Mutating an antibody Fv against a Bacillus cereus group acyl carrier protein

The site on this acyl carrier protein from the Bacillus cereus group mixes several kinds of chemistry in a small area. A helix presents hydrophobic side chains among lysines, and the loop beside it presents aromatic rings, an asparagine and acidic residues. An antibody has to cover the nonpolar surface while leaving the charged and polar groups with partners or access to water.

Target sequence: MKHMDVKVIVYSLLKETFSIDPNYVFEEDRLKDLGIDSLEIIELIIELEKIIGRPIDDKELVFLNTVGDIIKFIATECVKS

Starting Fv: VH: DVQLQESGPSLVKPSQTLSLTCSVTGDSILVYSWSWIRKFPGNRLEYMGYVDQDGDTYYNPSLKSRISITRDTSKNQYYLDLNSVTTEDTATYYCANGGLRYWGQGTLVTVSA VL: DIVLTQSPATLSVTPGNSVSLSCRASQSVSSYLHWYQQKSHESPRLLIKYASTLVSGIPSRFRGRGRGTRFRLSINSVETEDFGMYFCQQSKQDPRTFGGGTKLEIK

Predicted starting complex, target first:
Amino acid sequence: MKHMDVKVIVYSLLKETFSIDPNYVFEEDRLKDLGIDSLEIIELIIELEKIIGRPIDDKELVFLNTVGDIIKFIATECVKS
Amino acid sequence: DVQLQESGPSLVKPSQTLSLTCSVTGDSILVYSWSWIRKFPGNRLEYMGYVDQDGDTYYNPSLKSRISITRDTSKNQYYLDLNSVTTEDTATYYCANGGLRYWGQGTLVTVSA
Amino acid sequence: DIVLTQSPATLSVTPGNSVSLSCRASQSVSSYLHWYQQKSHESPRLLIKYASTLVSGIPSRFRGRGRGTRFRLSINSVETEDFGMYFCQQSKQDPRTFGGGTKLEIK
């Protein structure tokens, strides 16, 4: 998938599932600063696993700190399939 | 690197329709809502309206009967139509995303006979 | 409509000094208040989102604070590139509205 197509999916997820206004979400924003708690971050990771069709391992989670990191990760994973 | 650019006429006659295009690159227009803002002589800014991610619109009540905002997702563009303009509509028109983080360069539109 | 009143209308300062700009809302906007800079012949530039969150790439000398109806933008040690117009803007309710601006100019 292209970065822009993944961004639409991720931002729609943030809006619909987590009630985050996507207009004020920047790619450099850290996940912990989105106004959601640690349980909601775990739920976000689970939703991302559904998108890529596999679990995200601990080594990969270390690199998922910002919204932009998530978009880049998913774009890379969806190209592999 | 999201970029926005306004295009359209710089001179419009009274009673005509002012029509502007905003071309967006670097992001899909489905990510954000997309706005039109204008700046009058004397530095007053007015938020004119937006089209949201679902294609639904909001218009400032001061412009409700005259304004239309539309988009074309295949071209990654959105548009302003302002009907029945008067000299009081002379302003610099900006396109911007809904959070007003990314702005076009602005285009001066003069309404003059 | 929510009216945003900015003061002072003009603020003259010698570079190196610090300033504070005021924005007052006619009713509570909670934290849905944002600050923009606009220099001559440029588009507005977002500085602060949600009253106090500095946008990436904006110098740390800019600081926002406030909640409800009273907000301030501070600039520590003003630099020559900081001169221009400053606007507050609320996103609590539609229509979104802007303040009348504060002009920051060299003394």

Nothing here is measured: every structure and every effect on binding is a computed prediction. Residues are numbered sequentially along each chain rather than by an antibody convention, and those of the antibody are marked heavy-chain or light-chain. Each round mutates the running best, initially the starting Fv, and is compared with it.

Round 1. Heavy-chain G98A adds a methyl group in CDR-H3, where the glycine only grazes target N23 and Y24. Predicted binding is weaker. The alanine rests against N23 and heavy-chain Y32 gains a hydrogen bond to the backbone of target V25, but light-chain V55 loses target F26. The loop may need the small size or backbone freedom of glycine here.

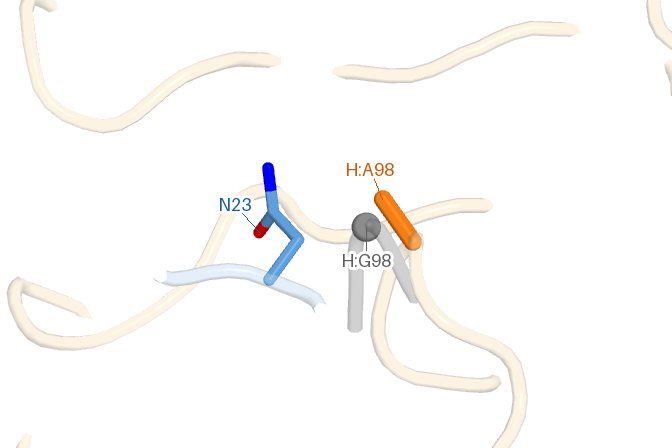
Heavy-chain G98A beside target N23, with the old side chain gray, the new one orange and the target's residues blue, as in all the close-ups. Each close-up shows one of several predicted models, with close polar atoms joined by dashes; the text follows the consensus of the predictions, so the two can differ.

Round 2. Heavy-chain L30R replaces a CDR-H1 leucine that lies against V8 on the target helix. The mutation is predicted to destabilize the complex. Arginine still reaches V8, but its charge finds no partner. A flexible, charged side chain is probably a poorer cover for valine than leucine is.

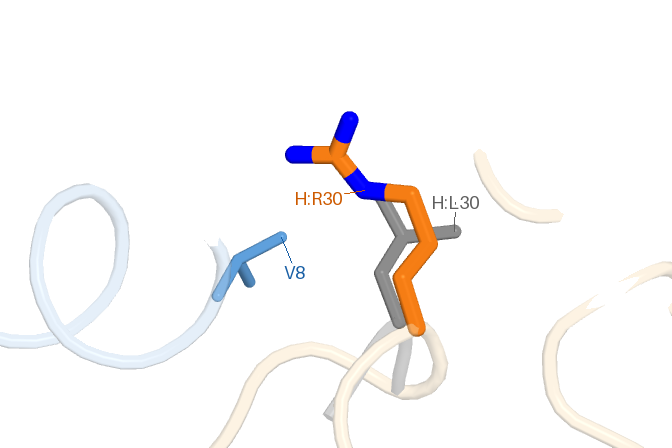
Heavy-chain L30R with target V8.

Round 3. Light-chain R96Y changes a CDR-L3 arginine that brushes target Y24. Predicted binding is about the same, and the arginine stays. The tyrosine makes only glancing contact with target D21 and Y24, so neither side chain appears to contribute much in this setting.

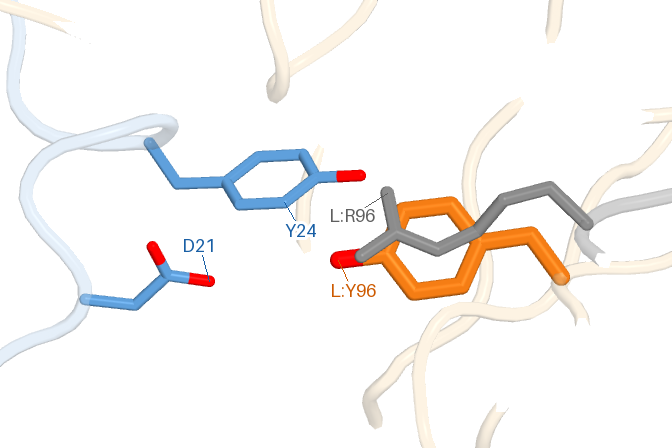
Light-chain R96Y near target D21 and Y24.

Round 4. Light-chain S91V alters another CDR-L3 residue in faint contact with target Y24. This time predicted binding is weaker. Valine sits just as loosely against Y24, so the contacts offer no clear explanation. A small polar residue may simply fit better beside the phenol.

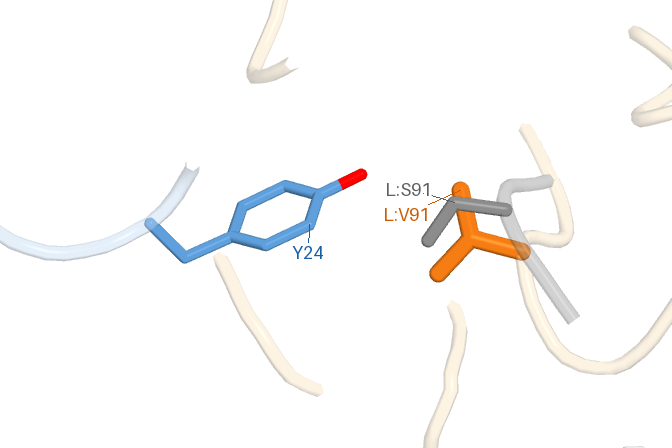
Light-chain S91V next to target Y24.

Round 5. Light-chain Y50M replaces a CDR-L2 tyrosine that packs against target Y24. The change is predicted to stabilize the complex, and this design becomes the running best. Methionine has no consistent contact with the target, and light-chain H34 loses its hydrogen bond to Y24, so the gain is not obvious from the contacts. One possibility is that removing a rigid ring lets Y24 settle differently, since light-chain S91 and R96 both hydrogen-bond to it in the new design.

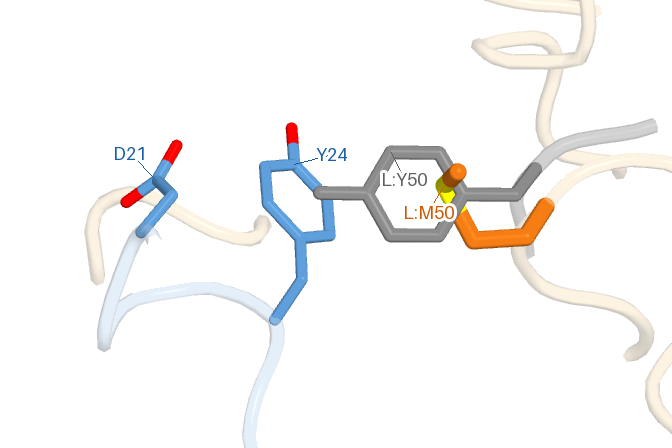
Light-chain Y50M with target D21 and Y24.

Round 6. Heavy-chain L30I swaps the leucine on target V8 for its isomer. Predicted binding comes out weaker. Isoleucine keeps the V8 contact, but the rest of CDR-H1 shifts: heavy-chain D27 and S28 meet target M4, while heavy-chain D27, V31 and Y32 lose packing against target K7, V8 and P22, respectively. Together with the arginine result, this suggests that the shape of leucine matters as well as its hydrophobicity.

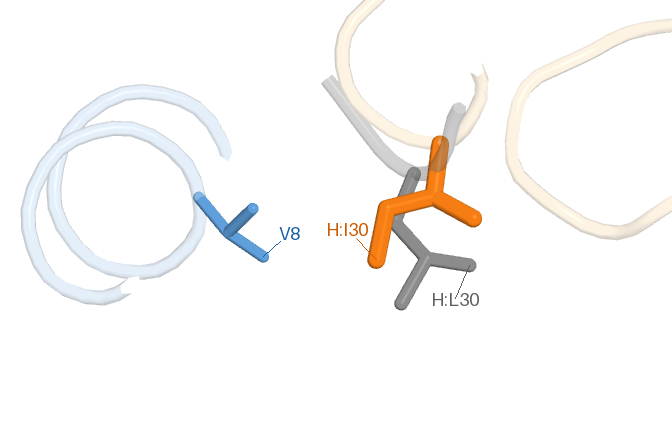
Heavy-chain L30I with target V8.

Round 7. Heavy-chain R101K + light-chain R96Y replaces two arginines. The first, in CDR-H3, lies on target F26 and forms a salt bridge with target E28; the second now hydrogen-bonds to target Y24. The pair is predicted to destabilize the complex. Lysine keeps both the packing and the salt bridge, whereas tyrosine gives up the hydrogen bond and hardly reaches Y24. This round cannot divide the cost between them, and R96Y was tested alone only before Y50M was adopted.

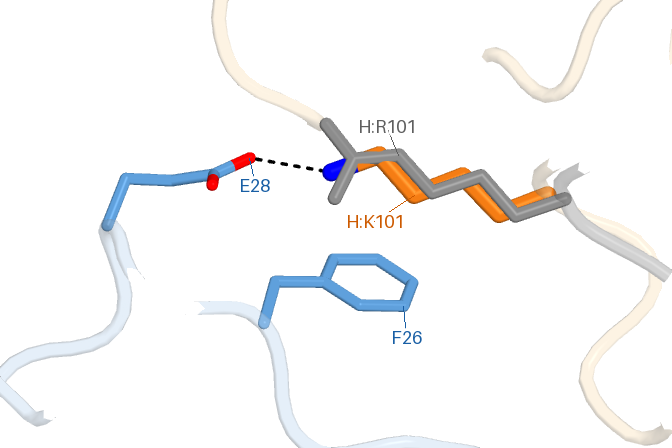
Heavy-chain R101K with target F26 and E28.

Round 8. Heavy-chain R101I puts a branched hydrocarbon in place of the arginine that spans target F26 and E28. Predicted binding is weaker. Isoleucine packs against target Y24 and F26 but cannot pair with E28. Light-chain L46 and S56 lose target F26 and E28, respectively, and heavy-chain Y32 loses its hydrogen bond to target K7. Nonpolar contact apparently does not replace what arginine supplies.

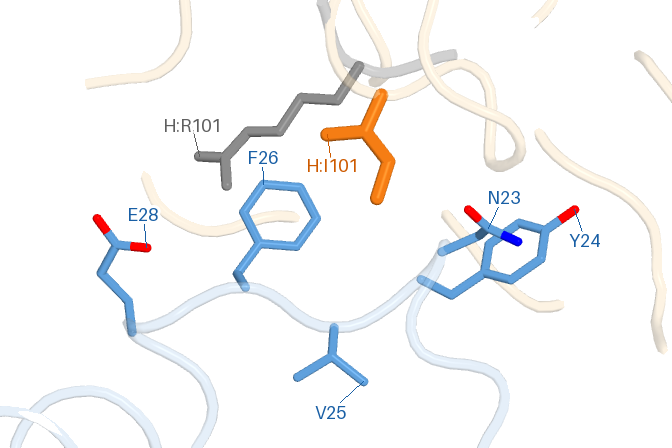
Heavy-chain R101I among target N23, Y24, V25, F26 and E28.

Round 9. Heavy-chain V31H changes a CDR-H1 valine nestled among target K7, V8 and Y11. The model predicts a less stable complex. Histidine hydrogen-bonds to target D5 and still touches K7, but leaves V8 and Y11. Light-chain M50 gains contact with target Y24, yet heavy-chain L30 comes off V8, and K7 loses packing from heavy-chain D27 and the hydrogen bond from heavy-chain Y32. The larger, polar ring probably unseats CDR-H1 from the helix.

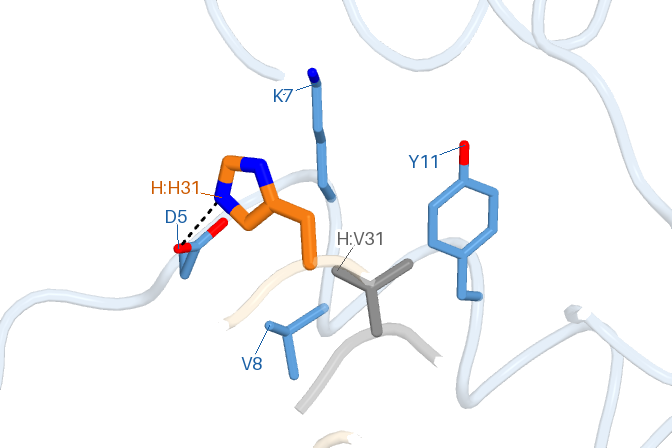
Heavy-chain V31H with target D5, K7, V8 and Y11.

Round 10. Heavy-chain G98T returns to the glycine that skims target N23 and Y24. Predicted binding weakens. Threonine packs against N23, as alanine did, and a like-charge approach between heavy-chain D54 and target E16 disappears, with no net benefit. Since a nonpolar and a polar side chain both lose, limited room or a backbone shape that prefers glycine seems the likeliest cause.

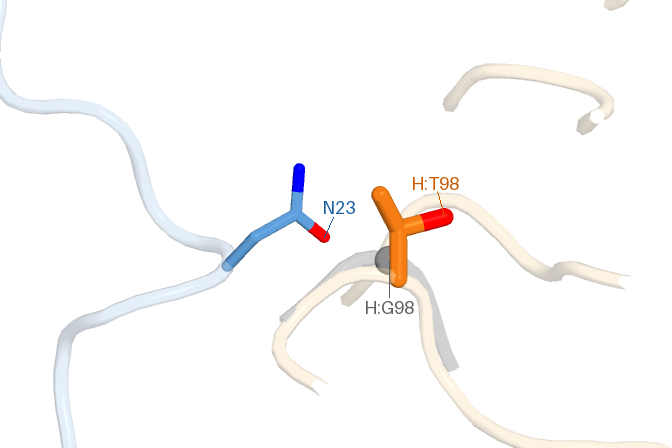
Heavy-chain G98T beside target N23.

Round 11. Heavy-chain R101K is now made alone, at the arginine contacting target F26 and E28. It is predicted to destabilize the complex. Lysine retains both interactions, and heavy-chain Y32 trades its hydrogen bond to target K7 for one to the backbone of target V25, while light-chain V55 loses F26. Positive charge alone is not enough. The flat guanidinium group, which lysine and isoleucine both lack, may be what serves the ring and the carboxylate together.

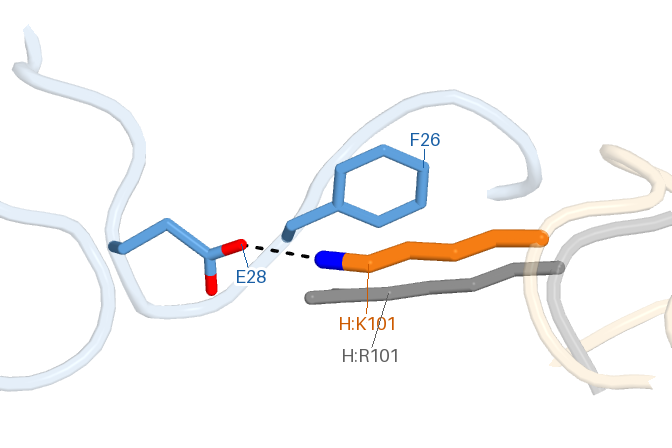
Heavy-chain R101K with target F26 and E28.

Round 12. Heavy-chain D27L + light-chain S91Y changes an aspartate that forms a salt bridge with target K7 and a serine that touches and hydrogen-bonds to target Y24. Together they give weaker predicted binding. Both new side chains pack against the same residues, but neither polar interaction survives. Heavy-chain Y32 also loses its hydrogen bond to K7, and light-chain H34 and K49 lose their holds on Y24. Trading polar partners for bulk is a plausible cause, though either mutation could be responsible.

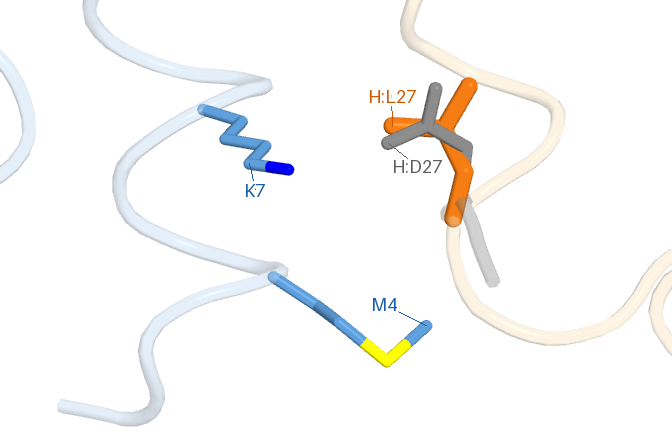
Heavy-chain D27L with target M4 and K7.

Round 13. Light-chain H34W enlarges a CDR-L1 ring that rests against target Y24. Predicted binding is stronger, and the tryptophan joins M50 in the running best. It too packs against Y24, while the hydrogen bonds from light-chain S91 to Y24 and from light-chain K49 to its backbone are lost. The broader indole probably covers the tyrosine well enough to outweigh them. Heavy-chain D54 also moves away from target E16, but that has happened in losing rounds too.

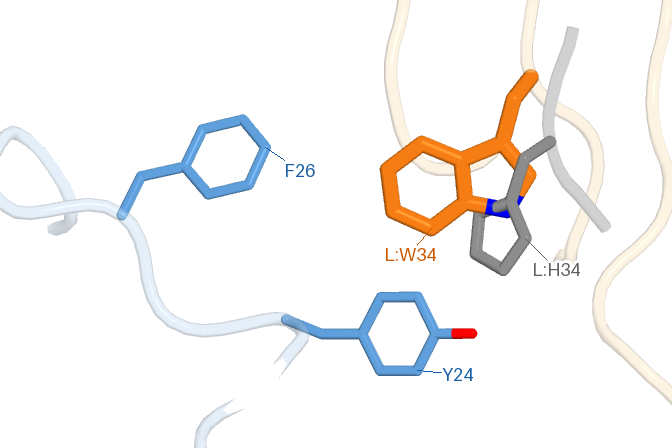
Light-chain H34W with target Y24 and F26.

Round 14. Heavy-chain I29L + G99H changes a CDR-H1 isoleucine with no lasting target contact and a CDR-H3 glycine that just reaches target N23 and Y24. The combination is predicted to stabilize the complex and is carried forward. Leucine remains off the target, while histidine packs against target N23 and F26 and hydrogen-bonds to the backbone of target V25. Light-chain Y32 and M50 now meet Y24, and light-chain W34 reaches F26, although light-chain R96 loses its hydrogen bond and heavy-chain D27 its packing on target K7. Histidine may fill a gap along the target loop, but neither mutation is tested alone, so the gain belongs to the pair.

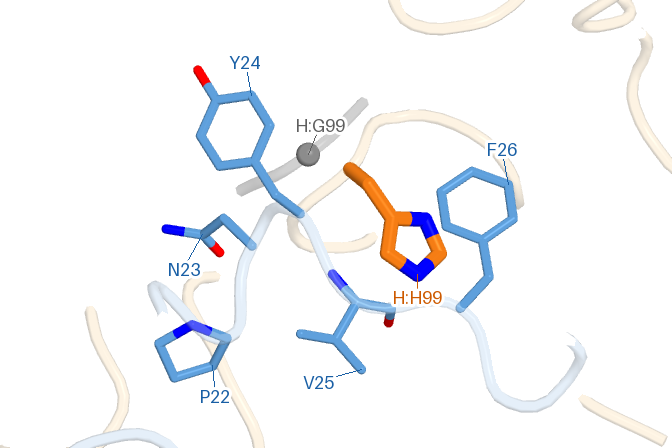
Heavy-chain G99H along target P22, N23, Y24, V25 and F26.

Round 15. Light-chain S56Y replaces a CDR-L2 serine that touches target E28. Predicted binding is essentially unchanged, so the running best keeps serine. Tyrosine contacts the same glutamate and nothing new, which suggests that the extra ring has little to bury.

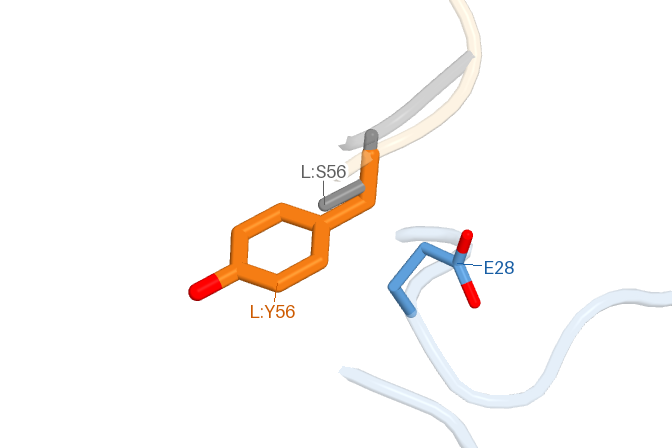
Light-chain S56Y next to target E28.

Round 16. Heavy-chain G26W changes a CDR-H1 glycine that lies at the edge of target M4. The predicted stability of the complex stays about level, and the mutation is not kept. Tryptophan is no more engaged with M4 than glycine is, and probably faces mostly solvent.

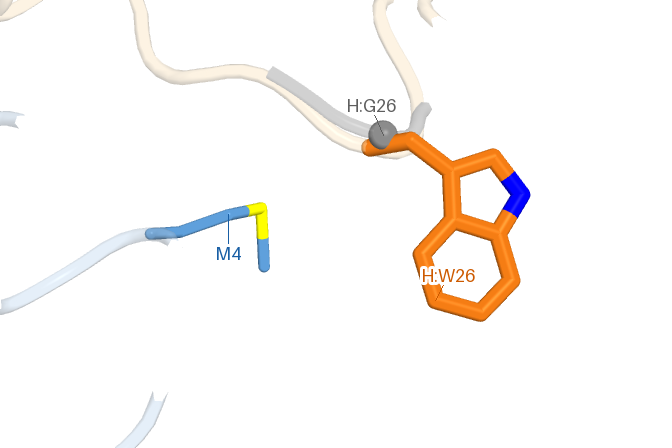
Heavy-chain G26W near target M4.

The best design overall comes from round 14 and carries light-chain Y50M + H34W and heavy-chain I29L + G99H. Its predicted binding is far stronger than that of the starting Fv, and its interface is modelled with confidence.

Final Fv: VH: DVQLQESGPSLVKPSQTLSLTCSVTGDSLLVYSWSWIRKFPGNRLEYMGYVDQDGDTYYNPSLKSRISITRDTSKNQYYLDLNSVTTEDTATYYCANGHLRYWGQGTLVTVSA VL: DIVLTQSPATLSVTPGNSVSLSCRASQSVSSYLWWYQQKSHESPRLLIKMASTLVSGIPSRFRGRGRGTRFRLSINSVETEDFGMYFCQQSKQDPRTFGGGTKLEIK

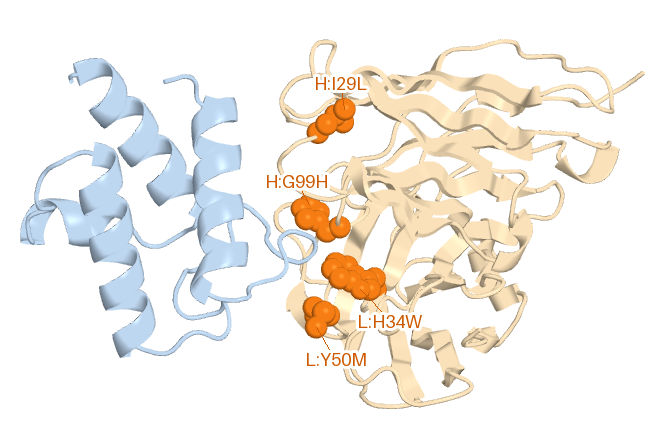
The whole final complex, with the target pale blue, the antibody pale orange and the side chains that differ from the start shown as orange spheres.

On the target helix, the predictions favor aliphatic side chains of a particular shape: heavy-chain L30 on V8, and heavy-chain V31 among K7, V8 and Y11. Polar partners surround them. Heavy-chain D27 and D54 pair with target K7 and K15, heavy-chain Y32 hydrogen-bonds to K7 and packs on target Y11, P22 and N23, and heavy-chain S33 hydrogen-bonds to N23. Of these partners, only D27 is mutated, and never alone.

On the target loop, the predictions favor enclosing Y24 and F26, with tryptophan at light-chain 34 touching both and methionine rather than tyrosine at light-chain 50. Serine suits light-chain 91, where it again hydrogen-bonds to Y24 in the final design. Histidine at heavy-chain 99, adopted with leucine at 29, contacts both the side chains and the backbone of the loop. Target F26 and the acids beyond it call for long basic side chains, arginine at heavy-chain 101 for E28 and light-chain K49 for D29, with light-chain L46 and V55 adding framework and CDR-L2 cover for the ring.

The predictions argue against adding a side chain at heavy-chain 98, putting a polar ring at heavy-chain 31, or assuming that leucine to isoleucine and arginine to lysine are harmless swaps. Large aromatics at the rim, at heavy-chain 26 or light-chain 56, bring no predicted benefit.